Client: The target is the addiction module toxin RelE, from the Patescibacteria group: MQYVFKGNSVKEFSKLHKKAQSQIKQKLDFYMSAQSPLDFAEHLTDFELGEYRFRIGDYRVAFDVENNTVKILKVGHRKDVYK

The starting design is a 94-residue minibinder: SELDRKIDKFANVLRKMIPVASDPNVDKEEIERLVRIGINNLANMVLDFAKSVGSKAVVEIIISRLREKFEKEGNPLGLSFVDRLYEVVLKKMQ

Backbone model:
């Protein structure tokens, strides 16, 4: 399974410190190597920015799944995304 | 061969798990959760391959080859993951 950054998430990701970018990519690469990457995710019912979310340390990665591809819609620190 | 390619794929999954499990900024309970999910997923991949080739015995070959790779690399965390993988695979085969 592959992942792509879409829309504003490209800019959001690029604004993160290099260590945070590396941590997020490391976890995403691991999750996408699994048979079922969604086993690592939370299903969102009340969050408008996506169907699913990965929690990566203090960061949150919201996404939809379309055509066997994780489409990342929002990336940020939990303080920014949660609030 | 197909077996060699699958063993390389399985080894690469384990290699990606090592830095995740070694991250000092993540608490031990979260690391264990991620490792458990990762090992369970990899066990299913191994069993799906064993089913596709019609051989339960291929599991022993896969595990032996994975241990050999991580022994040569001098990677004790990788070896412990291979042992956990084997335990989960055996449990699923019961």
């Amino acid at each position: 399974m592959q992942y792509v950054f879409k829309g504003n998430s490209v800019k959001e990701f690029s604004k993160l410190h290099k260590k945070a970018q590396s941590q997020i990519k490391q976890k995403l690469d691991f999750y996408m190597s699994a048979q079922s990457p969604l086993d690592f995710a939370e299903h969102l019912t009340d969050f408008e920015l996506g169907e699913y979310r990965f929690r990566i340390g203090d960061y949150r990665v919201a996404f939809d799944v379309e055509n066997n591809t994780v489409k990342i819609l929002k990336v940020g620190h939990r303080k920014d995304v949660y609030k | 061969s197909e077996l060699d390619r699958k063993i390389d794929k399985f080894a690469n999954v384990l290699r990606k798990m090592i830095p995740v499990a070694s991250d000092p900024n993540v608490d031990k309970e979260e690391i264990e959760r991620l490792v458990r999910i990762g090992i369970n997923n990899l066990a299913n991949m191994v069993l799906d391959f064993a089913k596709s080739v019609g051989s339960k015995a291929v599991v022993e070959i896969i595990i032996s080859r994975l241990r050999e790779k991580f022994e040569k690399e001098g990677n004790p965390l990788g070896l412990s993951f291979v042992d956990r993988l084997y335990e989960v695979v055996l449990k699923k085969m019961q």

How does it sit?

Consultant: All structures and binding outcomes here are computed, not measured. The binder's first helix lies against target Q26, K27, D29, F30 and S33, and D23 in the following loop forms a salt bridge with target K27. Its second helix covers target Y31 and F40 and hydrogen-bonds to target Q35, S36 and D39. We'll call the best design at each point the template.

Client: Binder K16, in the first helix, rests against target D29 and F30. Would the K16->L variant bind less well?

Consultant: No, it is predicted to bind better, and becomes the template. Leucine touches the same residues and probably makes a better nonpolar partner for the aromatic ring.

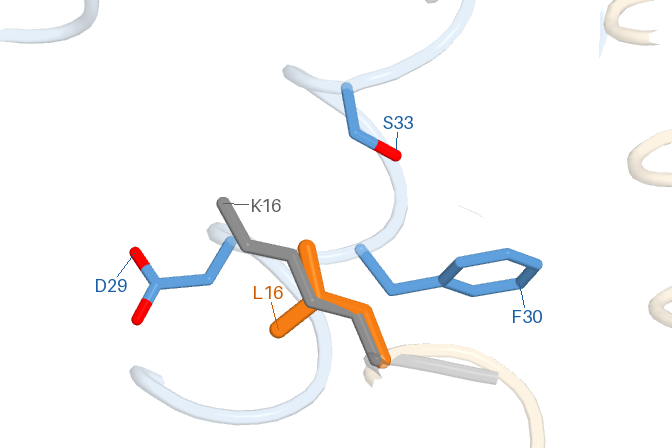
K16->L beside target D29, F30 and S33, with the old side chain gray, the new one orange and target residues blue. Each close-up shows one of several predicted models, with close polar atoms joined by dashes; only those that persist from model to model count as bonds in the text.

Client: Binder M45, in the second helix, lies against target Q35. Does binding survive M45->Q intact?

Consultant: No, predicted binding weakens, so methionine stays. Glutamine still meets target Q35, but its polar amide may be costlier to bury.

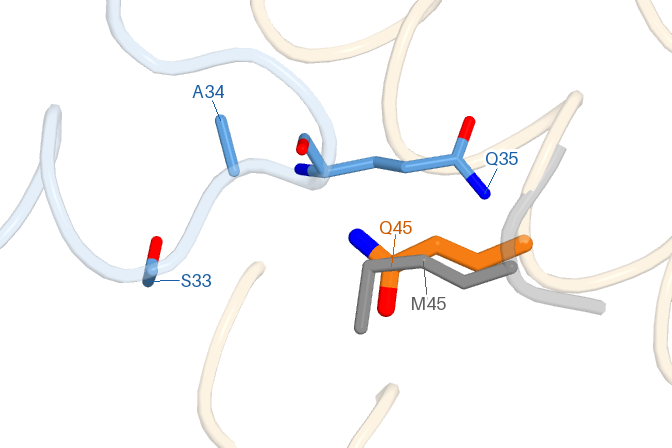
M45->Q near target S33, A34 and Q35.

Client: Binder loop residue N25 has no consistent target contact. How does N25->G affect the favorability of binding?

Consultant: It is essentially unaffected in the predictions. Glycine also stays clear of the target, and although this variant regains the salt bridge from binder D23 to target K27, the template stands.

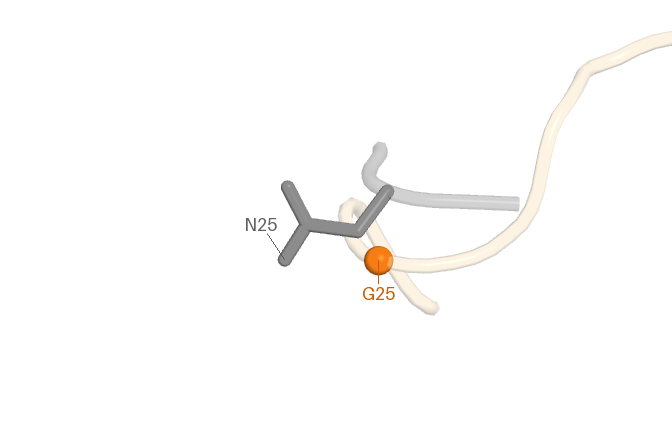
N25->G, with no target residue close enough to show.

Client: Binder P19, in the first helix, leans on target Q26. After P19->G, is binding more or less avid?

Consultant: Apparently neither; modelled binding looks unchanged, and proline stays. A backbone hydrogen bond from glycine to target Q26 may offset the lost packing.

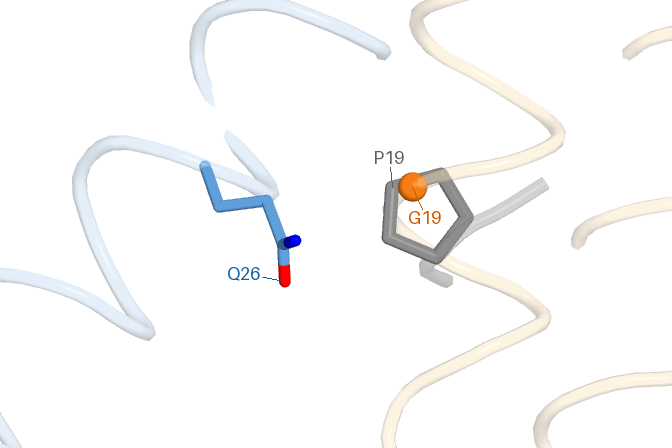
P19->G beside target Q26.

Client: Binder G38, in the second helix, just grazes target F30 and F40. Would G38->F bind less well than the template?

Consultant: Yes, far less well by prediction, so it is dropped. No reliable bound arrangement emerges. Possibly there is no room for a ring where the helix approaches the target.

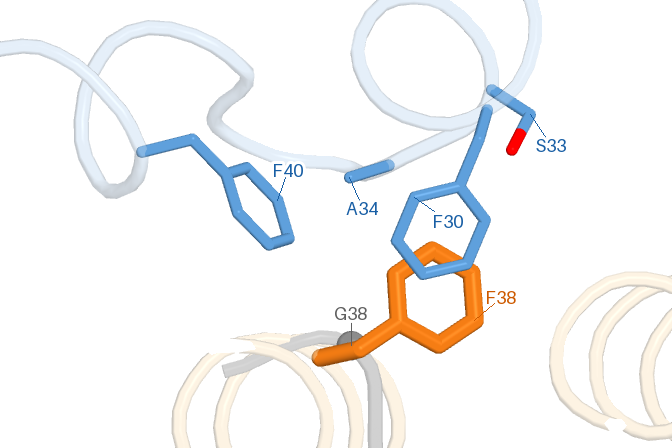
G38->F among target F30, S33, A34 and F40.

Client: Next door, binder I37 sits against target D39 and F40. Does binding hold up after I37->R?

Consultant: No, it is predicted to weaken greatly, and isoleucine stays. The binder's placement becomes uncertain. Arginine might seem to suit target D39, but nonpolar cover for target F40 probably matters more.

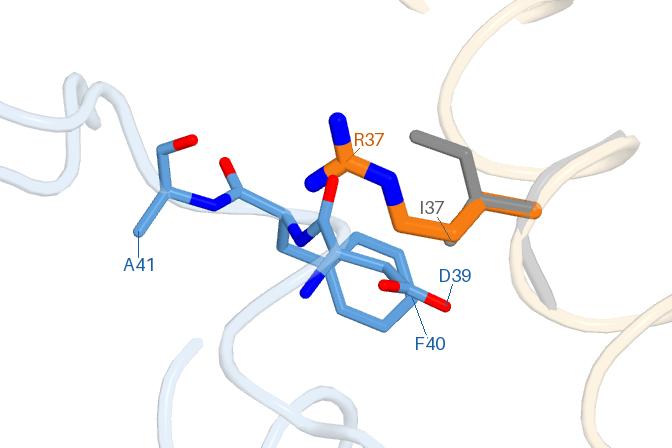
I37->R laid onto the template's pose, near target D39, F40 and A41.

Client: Binder E30, in the second helix, only brushes target R55. What does E30->N do to the thermodynamic favorability of binding?

Consultant: The computed favorability falls sharply, so glutamate stays. There is no trustworthy pose to inspect. Lost charge attraction could contribute, but so faint a contact doesn't explain the size of the drop.

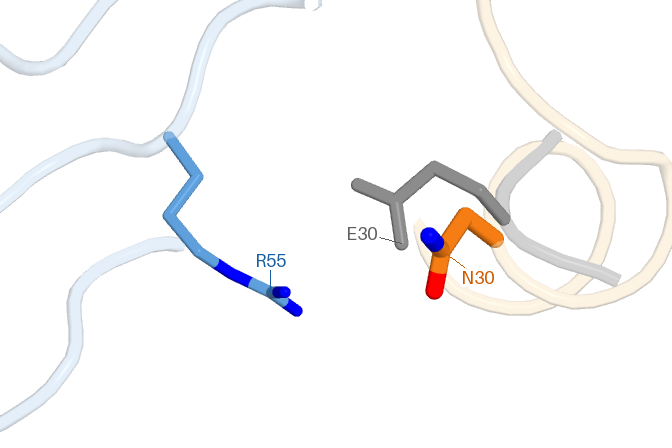
E30->N laid onto the template's pose, near target R55.

Client: Binder L34, in the second helix, nestles among target K27, Y31 and F40. Does L34->Y bind more or less avidly?

Consultant: Much less avidly, the predictions suggest, so leucine stays. Tyrosine keeps those neighbors and adds a hydrogen bond to the backbone of target R55, so the contacts alone don't account for the loss. Its bulk may fit poorly.

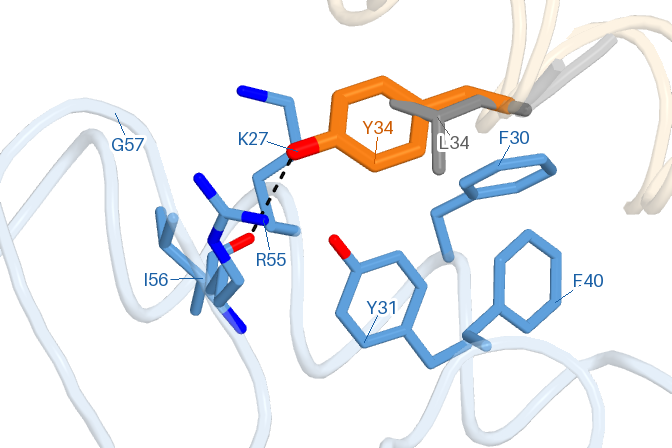
L34->Y among target K27, Y31, F40 and R55.

Client: Binder V26, in the loop, makes glancing contact with target K27. Would V26->E bind less well?

Consultant: No, it is expected to bind far better, and the template becomes K16->L/V26->E. Glutamate forms a salt bridge with target K27 and a hydrogen bond to the backbone of target G57. Binder D23 also gains a hydrogen bond to target Q23 and recovers its bridge to target K27. The acidic pair probably anchors the loop around that lysine.

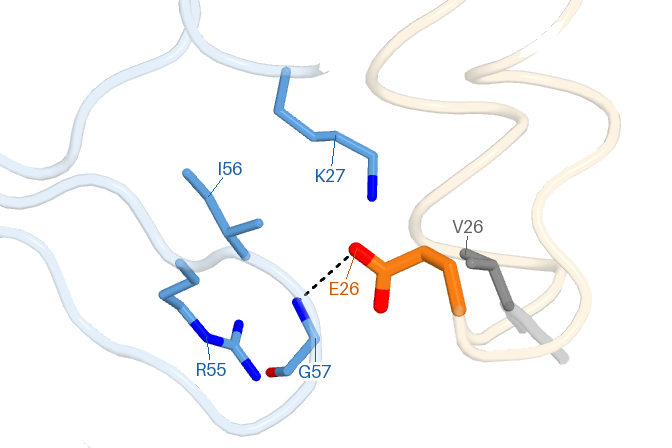
V26->E near target K27, R55, I56 and G57.

Client: Binder V20, in the first helix, presses against target K27 and F30. Does binding come through V20->E intact?

Consultant: No, modelled binding weakens severely, and valine stays. The binder shifts: its E20 hydrogen-bonds to target Q23, and its L16 leaves target D29 and F30 for target Q26 and K27. Burying a charge against the aromatic ring is probably too costly, even with a lysine nearby.

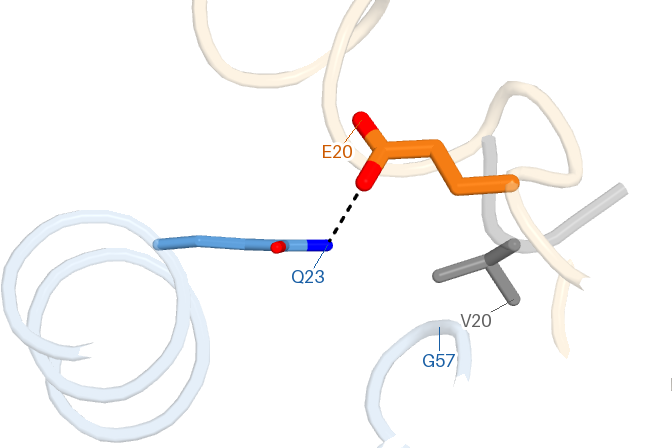
V20->E near target Q23 and G57, with the old binder laid onto the new pose.

Client: Binder loop residue D23 bonds with target Q23 and K27. How is the favorability of binding affected by D23->R?

Consultant: It is predicted to go down, so aspartate stays. Arginine merely rests against target Q23, and binder E26 loses its hydrogen bond to target G57. Reversing the charge removes a salt bridge and likely unsettles the loop.

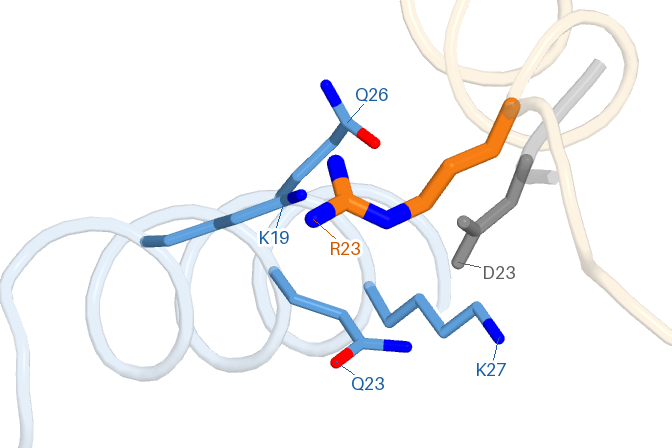
D23->R near target K19, Q23, Q26 and K27.

Client: Binder E26 engages target K27 and the backbone of target G57. After E26->L, is binding more or less avid?

Consultant: Less avid, by prediction, and the template stands. Leucine only skims those residues, and binder D23 loses its hydrogen bond to target Q23. Like the original valine, leucine lacks the carboxylate this site seems to favor.

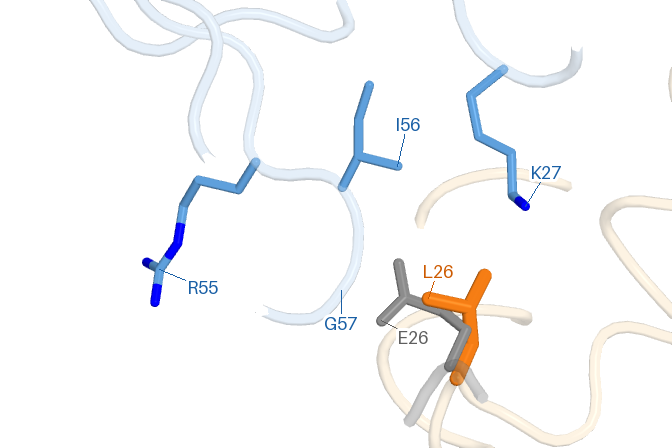
E26->L near target K27, R55, I56 and G57.

Client: Binder N41, in the second helix, touches target A34 and hydrogen-bonds to target D39 and the backbone of target Q35 and S36. Would N41->L bind less well?

Consultant: Yes, it is expected to, so asparagine stays. Leucine lies against target A34, S36, D39 and F40, but that packing apparently cannot replace the hydrogen bonds.

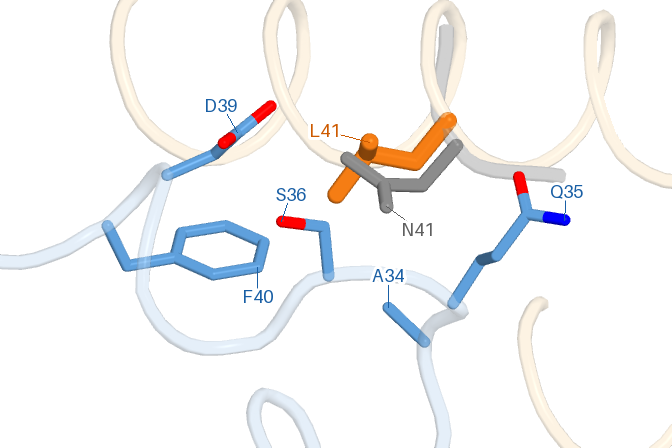
N41->L among target A34, Q35, S36, D39 and F40.

Client: Binder V82, in the fourth helix, makes no lasting target contact. Does binding survive V82->A intact?

Consultant: Yes, predicted binding is about the same, and the template stays as it is. Alanine makes no lasting contact either, which probably explains the tolerance.

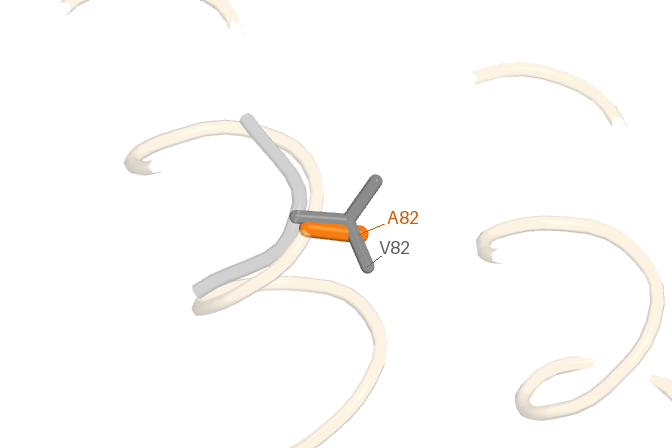
V82->A, with no target residue near enough to draw.

Client: Binder loop residue D27 has no regular partner on the target. How does D27->S affect the thermodynamics of binding?

Consultant: The computed favorability is about the same, so the change isn't kept. Serine finds no partner either, suggesting that the loop's negative charge counts mainly where it meets the target.

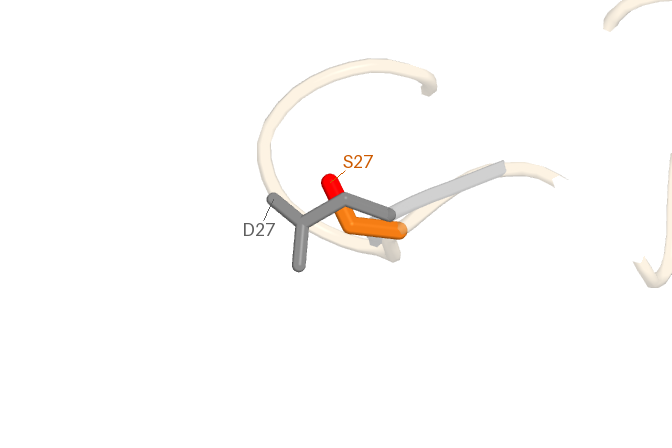
D27->S, with no target residue in drawing range.

Client: Binder E26 pairs with target K27 and bonds to target G57. Does E26->R bind more or less avidly?

Consultant: Far less avidly in the predictions, so glutamate stays. No dependable pose emerges, but repulsion from target K27 would fit the pattern here: acidic is favored over nonpolar, and basic fares badly.

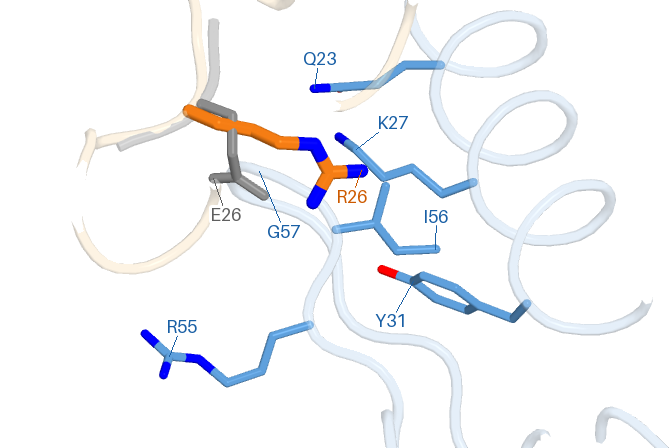
E26->R laid onto the template's pose, near target K27, R55 and G57.

Client: Which design comes out best?

Consultant: K16->L/V26->E, which has a confidently modelled interface and is predicted to bind far better than the start: SELDRKIDKFANVLRLMIPVASDPNEDKEEIERLVRIGINNLANMVLDFAKSVGSKAVVEIIISRLREKFEKEGNPLGLSFVDRLYEVVLKKMQ

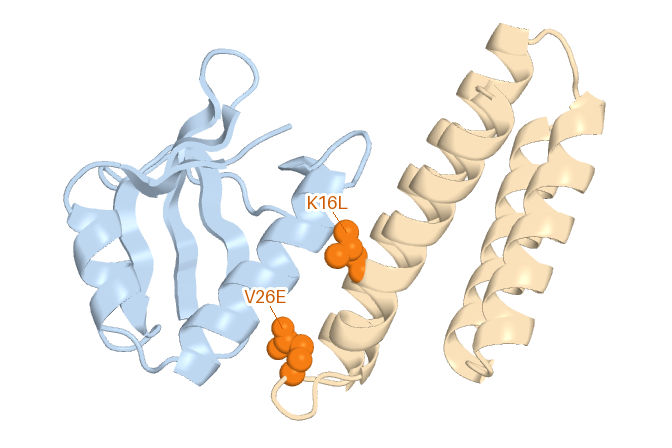
The final complex, with the target pale blue, the binder pale orange and the side chains from K16->L/V26->E as orange spheres.

Client: What does this target want from a binder?

Consultant: The predictions favor nonpolar side chains over its aromatic patch: binder L16, M17 and V20 on target F30, and binder L34 and I37 around target Y31 and F40. Beside that patch, they favor acidic residues at binder 23 and 26, both reaching target K27. Along the target loop from A34 to S36, they favor hydrogen-bonding asparagine at binder 41 and methionine over glutamine at binder 45.

On the binder, they argue against aromatic bulk at 34 or 38, glutamate at 20, arginine at 23, 26 or 37, and leucine in place of the polar contacts at 26 or 41. They also favor keeping binder E30, even though it hardly meets the target.